Interviewer: What is the target?

Designer: The small subunit of a bacterial NADH-dependent nitrite reductase.

Interviewer: And which site does the binder address? Here are the sequences.

Target: MTQALKTRENTDIQQWMTVCTVTDIFPNTGVCALVEGQQVAIFRVQTNGEDKVFALSNYDPFSKANVLSRGILGDRQGVIKVASPIYKQNFNLATGECLDDESVSVPSYPVQIVDGNVQIGV

Starting nanobody, numbered sequentially: QVQLVESGGGLVQPGGSLRLSCAASRSLFSFFQGGWYRQAPGKERESVASHLVGDSTYYADSVKGRFTISRDNAKNTVYLQMNSLKPEDTAVYYCTTADWPTGRKSWGQGTQVTVSS

Predicted complex (target, then binder):
Amino acid sequence: MTQALKTRENTDIQQWMTVCTVTDIFPNTGVCALVEGQQVAIFRVQTNGEDKVFALSNYDPFSKANVLSRGILGDRQGVIKVASPIYKQNFNLATGECLDDESVSVPSYPVQIVDGNVQIGV
Amino acid sequence: QVQLVESGGGLVQPGGSLRLSCAASRSLFSFFQGGWYRQAPGKERESVASHLVGDSTYYADSVKGRFTISRDNAKNTVYLQMNSLKPEDTAVYYCTTADWPTGRKSWGQGTQVTVSS
């Protein structure tokens, strides 16, 4: 099923959906959540005891499979990224850009931690 | 395929402002990451600002607080307001969108921005 991604004017109020707690995600790994019919990969990156969360589409357009949450987190020249488990393409966790093919990106979702709850922007 | 046409570039003194526009040939409803990249001479192309899913925005650290991305969906147009311009902002600026679910990007031809005294 192909769904059009929502686009908005910058003046719209952001809506948030709670999907899990931060402790439901092992440090430096990812999980998948279903958010309004889309599989969203959510990653917990822990550096110096501080947690950051990132969210990308779980769909890998190279392998055509929903697998990015199972990827290996890492750093490439200061860019925090995930390597897809299938063909090993790397995606910038902040932007969804493929680091190995500048002609490809995946959706990046707004994500935050509020009172230990991980929330995805919808 | 969507066609993207950038405009609004030019020569400006340091501290000045420019507003770039990117007109799309059709509705951007099925596209995501409407955004701006730039490429300075001798450097790799870099992301400058993007619309993310759900109404949030990304900005490169080098432009935060100075650049603002916006869009007008009724006009199929994405904008980049650039304030407090520095010589380091000199580059060709490209508008992009990415198609869902292929992830393939469409690019404009670019518009030159030159910041010099």
């Amino acid at each position: 099923m192909t769904q059009a991604l929502k686009t908005r004017e910058n003046t719209d109020i952001q809506q948030w959906m709670t999907v899990c707690t931060v402790t439901d995600i092992f440090p430096n790994t990812g999980v998948c959540a279903l958010v309004e019919g889309q599989q969203v990969a959510i990653f917990r990156v822990q550096t110096n005891g501080e947690d950051k969360v990132f969210a990308l589409s779980n769909y890998d357009p190279f392998s055509k499979a929903n697998v990015l949450s199972r990827g290996i987190l890492g750093d490439r020249q200061g860019v925090i990224k995930v390597a897809s488990p299938i063909y090993k393409q790397n995606f910038n966790l902040a932007t969804g850009e493929c680091l190995d093919d500048e002609s490809v990106s995946v959706p990046s979702y707004p994500v935050q931690i509020v009172d230990g709850n991980v929330q995805i922007g919808v | 395929q969507v066609q993207l046409v950038e405009s609004g570039g030019g020569l400006v003194q340091p501290g000045g402002s420019l507003r770039l526009s990117c007109a799309a040939s059709r509705s951007l409803f099925s596209f995501f990451q409407g955004g701006w990249y730039r490429q300075a001479p001798g450097k790799e192309r870099e992301s400058v600002a993007s619309h993310l899913v759900g109404d949030s925005t990304y900005y490169a650290d080098s432009v935060k607080g100075r650049f603002t991305i916006s869009r007008d969906n009724a006009k199929n147009t994405v904008y980049l307001q650039m304030n407090s311009l520095k010589p380091e902002d000199t580059a060709v600026y490209y508008c992009t969108t990415a198609d869902w679910p292929t992830g393939r990007k469409s690019w404009g031809q670019g518009t030159q921005v030159t910041v010099s005294s």

Designer: Mainly target loops, around Thr95, Glu97 and Ser103 to Pro110, plus the N-terminal stretch. The structures and binding effects here all come from computation, not measurement. Each mutant is compared with the template, the best design so far.

Interviewer: How would you describe the impact of the nanobody substitutions Phe32 to His and Pro101 to Glu?

Designer: Negative, the prediction says. In CDR1, Phe32 rests against the target's Leu5, Ser105, Val106 and Pro107, while Pro101 in CDR3 only grazes Thr2, Tyr59 and Pro61. The mutant has no reliable pose, and this pair alone cannot separate the two effects.

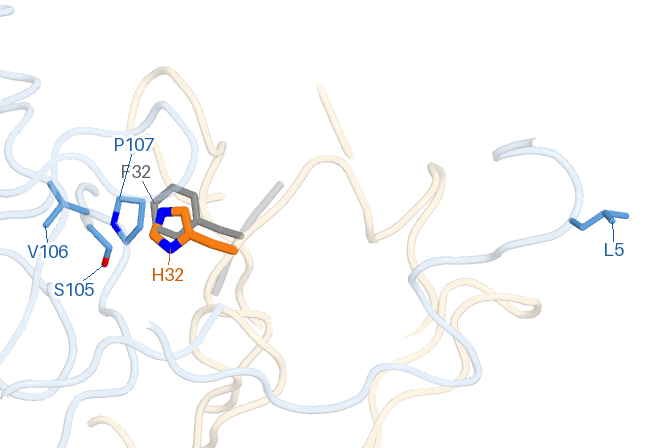
Phe32 to His near target Leu5 and Ser105 to Pro107, with the old side chain gray, the new one orange and target residues blue. The close-ups each come from a single predicted structure, whose polar contacts are dashed; the text goes by what most predictions agree on, which may be fewer bonds.

Interviewer: Briefly, how does Phe32 to His alone change binding?

Designer: It erodes predicted binding, again leaving the pose uncertain. Histidine is smaller and more polar than phenylalanine, so it probably suits that largely nonpolar patch less well.

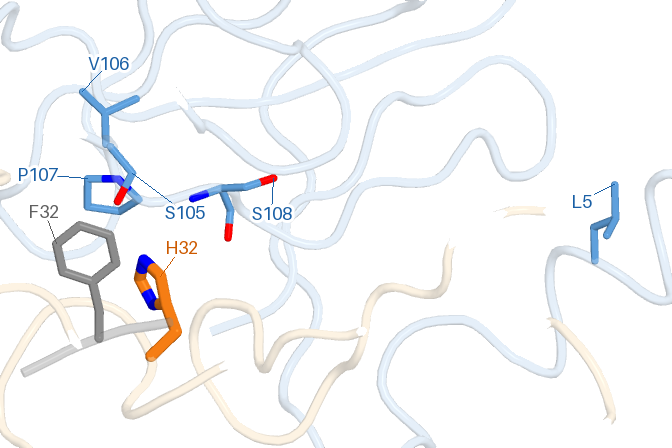
Phe32 to His beside target Leu5 and Ser105 to Ser108.

Interviewer: Gain, loss or no change from Asp55 to Asn?

Designer: Essentially no predicted change. In CDR2, Asp55 touches target Arg8 but lies near the similarly charged Asp12. Neutral asparagine instead meets Asn10 and Thr11, hydrogen bonding to the Asn10 backbone. The trade seems even, and the template stays.

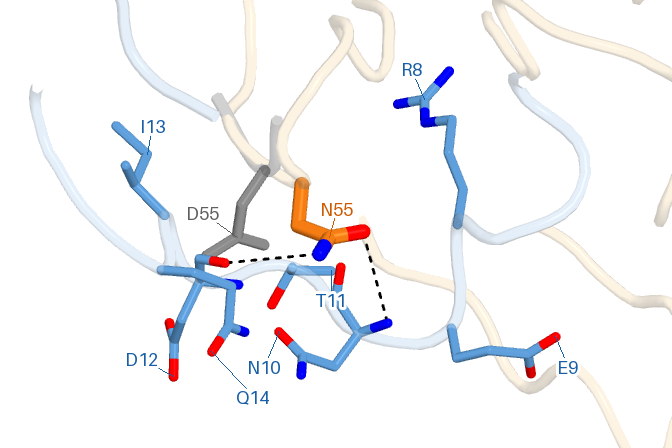
Asp55 to Asn along target Arg8 to Gln14.

Interviewer: Tell me what Leu52 to Ala does to affinity.

Designer: It lowers predicted affinity sharply. Leu52 in CDR2 leans on target Ser108, and with alanine no convincing pose emerges. The leucine's bulk may fill space at the interface or support its own loop.

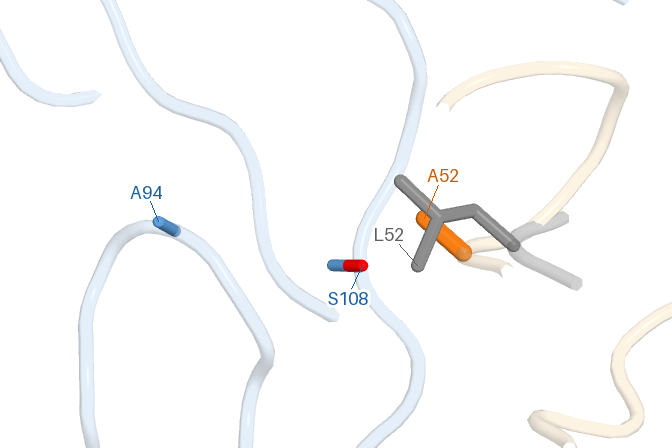
Leu52 to Ala near target Ala94 and Ser108.

Interviewer: Does binding get worse or better with Gly103 to Arg?

Designer: Much worse, by prediction. Gly103 in CDR3 forms a backbone-to-backbone hydrogen bond with target Ser105. The mutant cannot be placed with confidence; perhaps a long, positively charged side chain is hard to accommodate there.

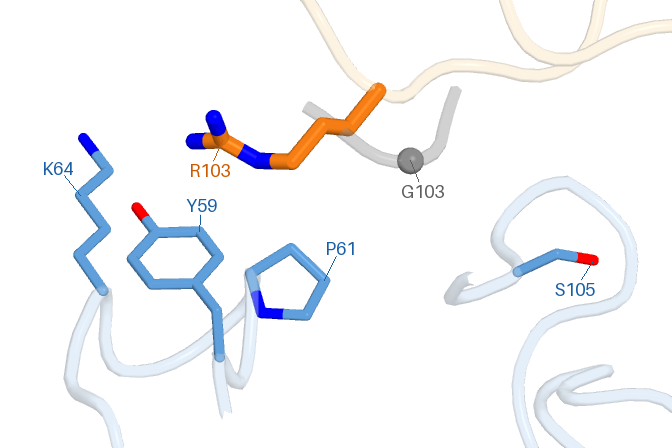
Gly103 to Arg, overlaid on the template's pose, near target Tyr59, Pro61, Lys64 and Ser105.

Interviewer: What is the impact of Pro101 to Glu with Gly103 to His?

Designer: Strongly positive in the model, so this becomes the template. His103 keeps the backbone bond to target Ser105 and adds packing against Tyr59, Pro61 and Val106. A compact ring may fit where arginine does not. Glu101 merely brushes target Lys6.

The pose also shifts. The nanobody's Phe29 gains contact with Arg8 and its Gln33 with Glu97, while Leu52 moves from Ser108 to Thr95. Phe32 loses target Leu5, and Ser56 slips back from Pro110. The histidine's contacts are suggestive, but neither substitution is tested alone, so the credit belongs to the pair.

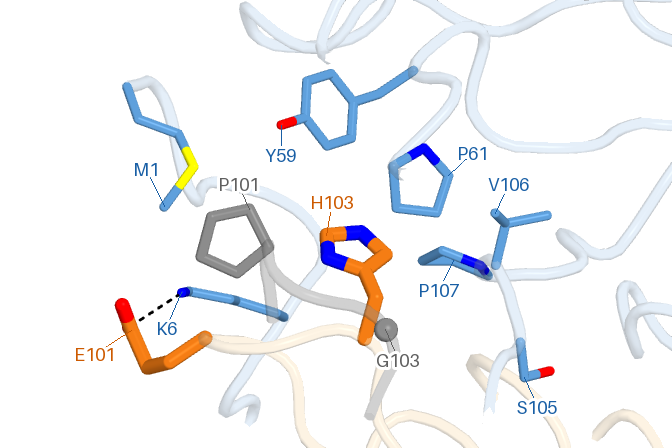
Gly103 to His and Pro101 to Glu, with target Lys6, Tyr59, Pro61 and Ser105 to Pro107.

Interviewer: How do Phe29 to Pro and Phe32 to Tyr change binding?

Designer: They severely erode it in the prediction, leaving no dependable pose. In CDR1, Phe29 lies against target Arg8, Glu9 and Thr11, and Phe32 against Ser105 to Pro107. Proline could distort the loop, or tyrosine's hydroxyl could crowd its patch.

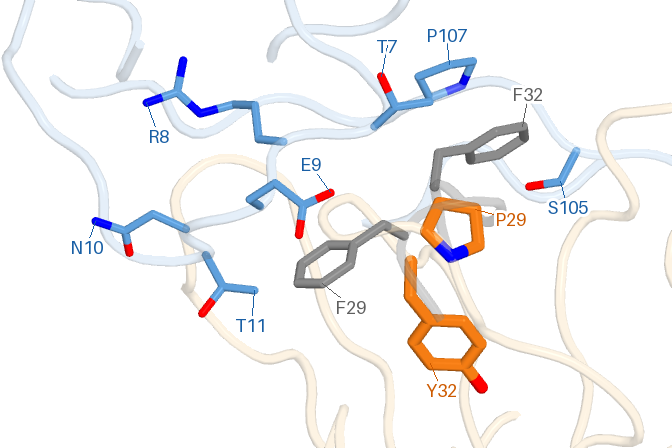
Phe29 to Pro and Phe32 to Tyr, overlaid on the template's pose, near target Thr7 to Thr11, Ser105 and Pro107.

Interviewer: Gain, loss or no change from Gln33 to Leu?

Designer: A large predicted loss. Gln33 in CDR1 hydrogen bonds to the target's Thr95 backbone and Ser105, and touches Glu97. Leucine is similar in size but its side chain cannot make those bonds, which plausibly explains why the pose becomes uncertain.

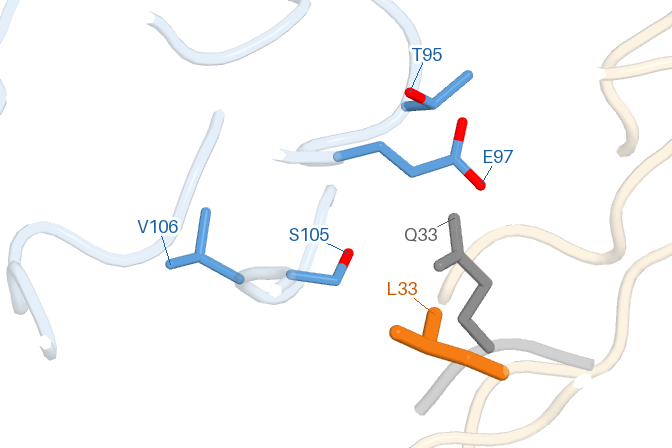
Gln33 to Leu, overlaid on the template's pose, among target Thr95, Glu97, Ser105 and Val106.

Interviewer: What does Ser56 to Pro do to affinity?

Designer: It lowers computed affinity greatly, with no trustworthy pose. Ser56 hardly reaches target Pro110, so contacts explain little. Proline restricts the backbone and may bend CDR2 out of shape.

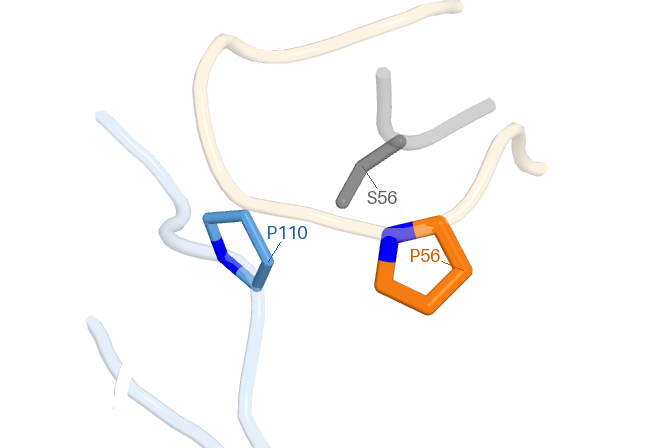
Ser56 to Pro, overlaid on the template's pose, beside target Pro110.

Interviewer: Is binding worse or better with Gly54 to Ala?

Designer: Far worse, the model suggests, and it finds no clear placement. Gly54 only skims target Thr11 and Pro110. This CDR2 turn may need glycine's backbone freedom, or lack room for even a methyl group.

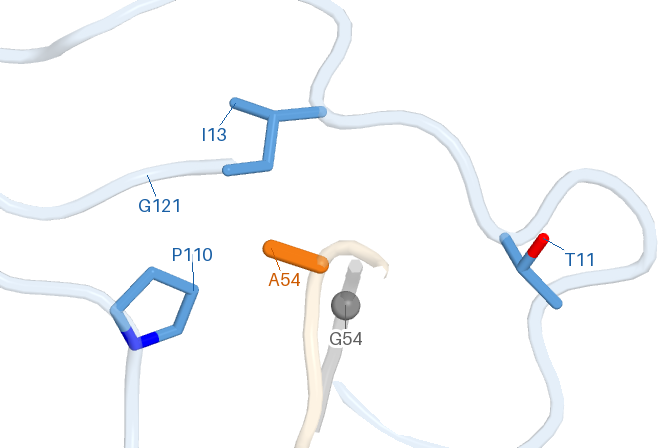
Gly54 to Ala, overlaid on the template's pose, near target Thr11, Ile13 and Pro110.

Interviewer: How would you describe the impact of Tyr58 to Val with Lys105 to Glu?

Designer: Strongly negative in the prediction, without a settled pose. Tyr58 in CDR2 covers target Thr95. Lys105 in CDR3 forms a salt bridge with Glu97, lies along Ser103 to Ser105 and bonds backbone to backbone with Ser103. Glutamate would turn that attraction into repulsion, and valine offers less surface. Either could be responsible.

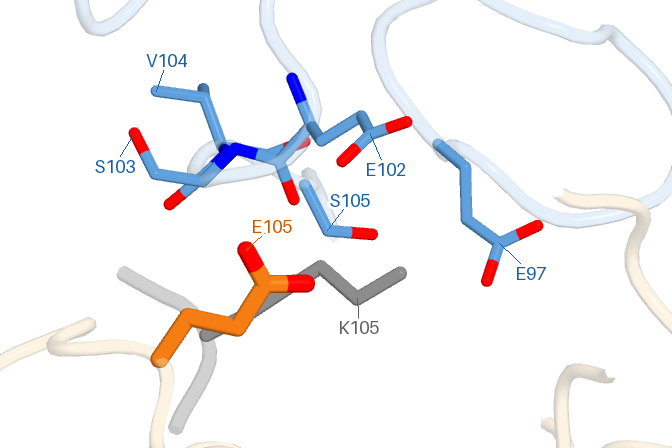
Lys105 to Glu, overlaid on the template's pose, near target Glu97 and Glu102 to Ser105.

Interviewer: Explain briefly how Asp55 to Asn with Tyr58 to Trp changes binding.

Designer: It boosts predicted binding, and both carry into the new template. Asp55 sits against target Asp12 and Ile13, acid beside acid. Asparagine replaces that repulsion with a hydrogen bond to Asp12 and touches Thr11. Trp58 keeps the Thr95 contact with a broader ring. Asn55 alone makes little difference on the starting design, but the pose has since shifted, so neither substitution can claim the gain.

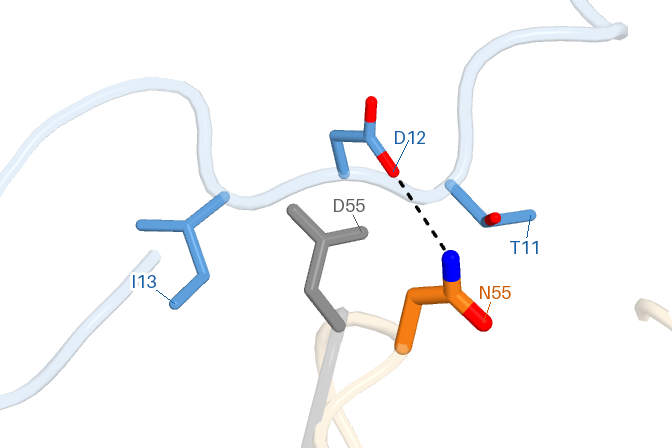
Asp55 to Asn beside target Thr11, Asp12 and Ile13.

Interviewer: Gain, loss or no change from Phe32 to Val with Arg104 to Glu?

Designer: A heavy predicted loss, with no credible pose. Valine gives up the ring lying on target Ser105 to Pro107. Arg104 in CDR3 hydrogen bonds to target Ser103, and glutamate would bring negative charge toward an already acidic loop. Their shares cannot be separated.

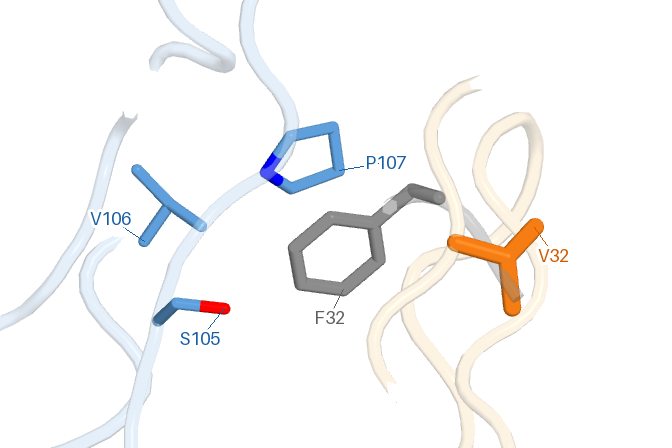
Phe32 to Val against target Ser105, Val106 and Pro107.

Interviewer: Tell me what Val53 to His with Ser56 to Tyr does to affinity.

Designer: It lowers it, as modelled. Val53 in CDR2 nestles along target Pro107 to Pro110 and shares a backbone hydrogen bond with Ser108. Histidine retains only the Tyr109 contact. Tyr56 meets Pro110 more fully than serine does, but apparently not enough to compensate.

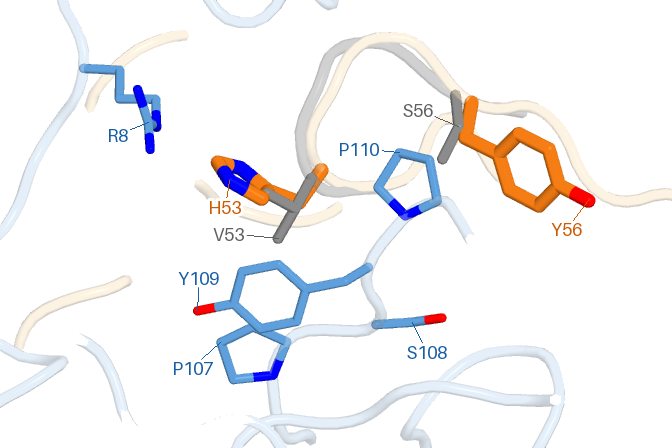
Val53 to His and Ser56 to Tyr, with target Arg8 and Pro107 to Pro110.

Interviewer: Does binding get worse or better with Leu52 to Phe and Gly54 to Ser?

Designer: Much worse, according to the prediction. Phe52 keeps target Thr95 and adds Ser108, Ser54 presses on Pro110 where glycine only skims, and the nanobody's Lys105 gains packing with Glu97. But Val53, between the substitutions, loses its contacts with target Pro107 and Ser108, including the backbone bond. Bulkier neighbours may lever it away.

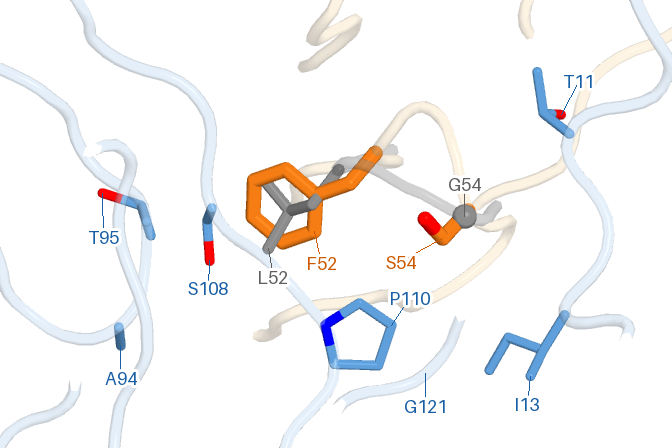
Leu52 to Phe and Gly54 to Ser near target Thr95, Ser108 and Pro110.

Interviewer: And the impact of Phe29 to Ser?

Designer: Positive, the model indicates, so it is kept. Phe29 touches target Glu9 and Thr11. Serine retains Glu9 and adds a backbone-to-backbone hydrogen bond with Asn10. The nanobody's Phe31 backbone and Asn55 also gain bonds to Asn10, and Lys105 packs against Glu97. A small polar residue probably lets this polar target stretch settle closer.

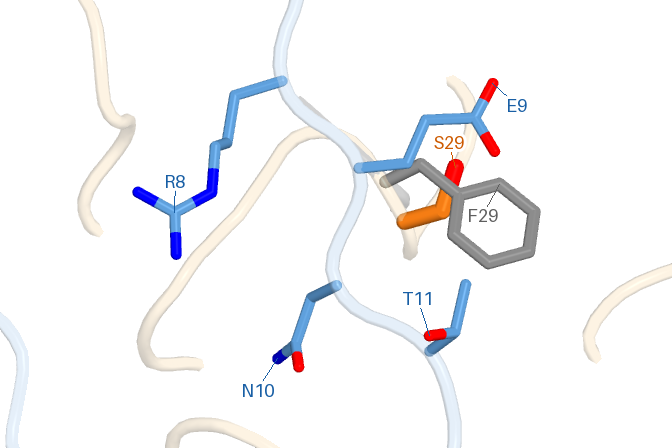
Phe29 to Ser beside target Arg8 to Thr11.

Interviewer: Which design comes out best overall?

Designer: That one, carrying Ser29, Asn55, Trp58, Glu101 and His103. Its interface is confidently modelled, and its predicted binding is far better than the starting nanobody's.

Final sequence: QVQLVESGGGLVQPGGSLRLSCAASRSLSSFFQGGWYRQAPGKERESVASHLVGNSTWYADSVKGRFTISRDNAKNTVYLQMNSLKPEDTAVYYCTTADWETHRKSWGQGTQVTVSS

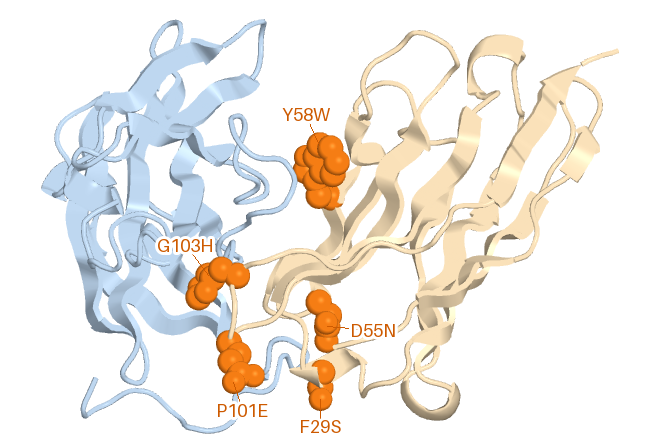
The whole final complex, with the target pale blue, the nanobody pale orange and side chains that differ from the start as orange spheres.

Interviewer: So what does this target want from a binder?

Designer: The predictions favor nonpolar packing and backbone pairing along the target's Ser103 to Pro110 stretch. The nanobody supplies these through Phe32's ring, compact Val53, and His103, accompanied by Glu101. Around target Thr95 and Glu97, they favor hydrogen bonding from Gln33, positive charge at Lys105, medium-sized Leu52 and an aromatic at position 58. Near target Asn10 and Asp12, they favor small, neutral polar residues such as Ser29 and Asn55.

They disfavor histidine at binder position 32, leucine at 33, alanine at 52, proline at 56, arginine at 103 and replacing Gly54. Acidic residues at 104 or 105 also look risky, though that evidence comes only from paired substitutions.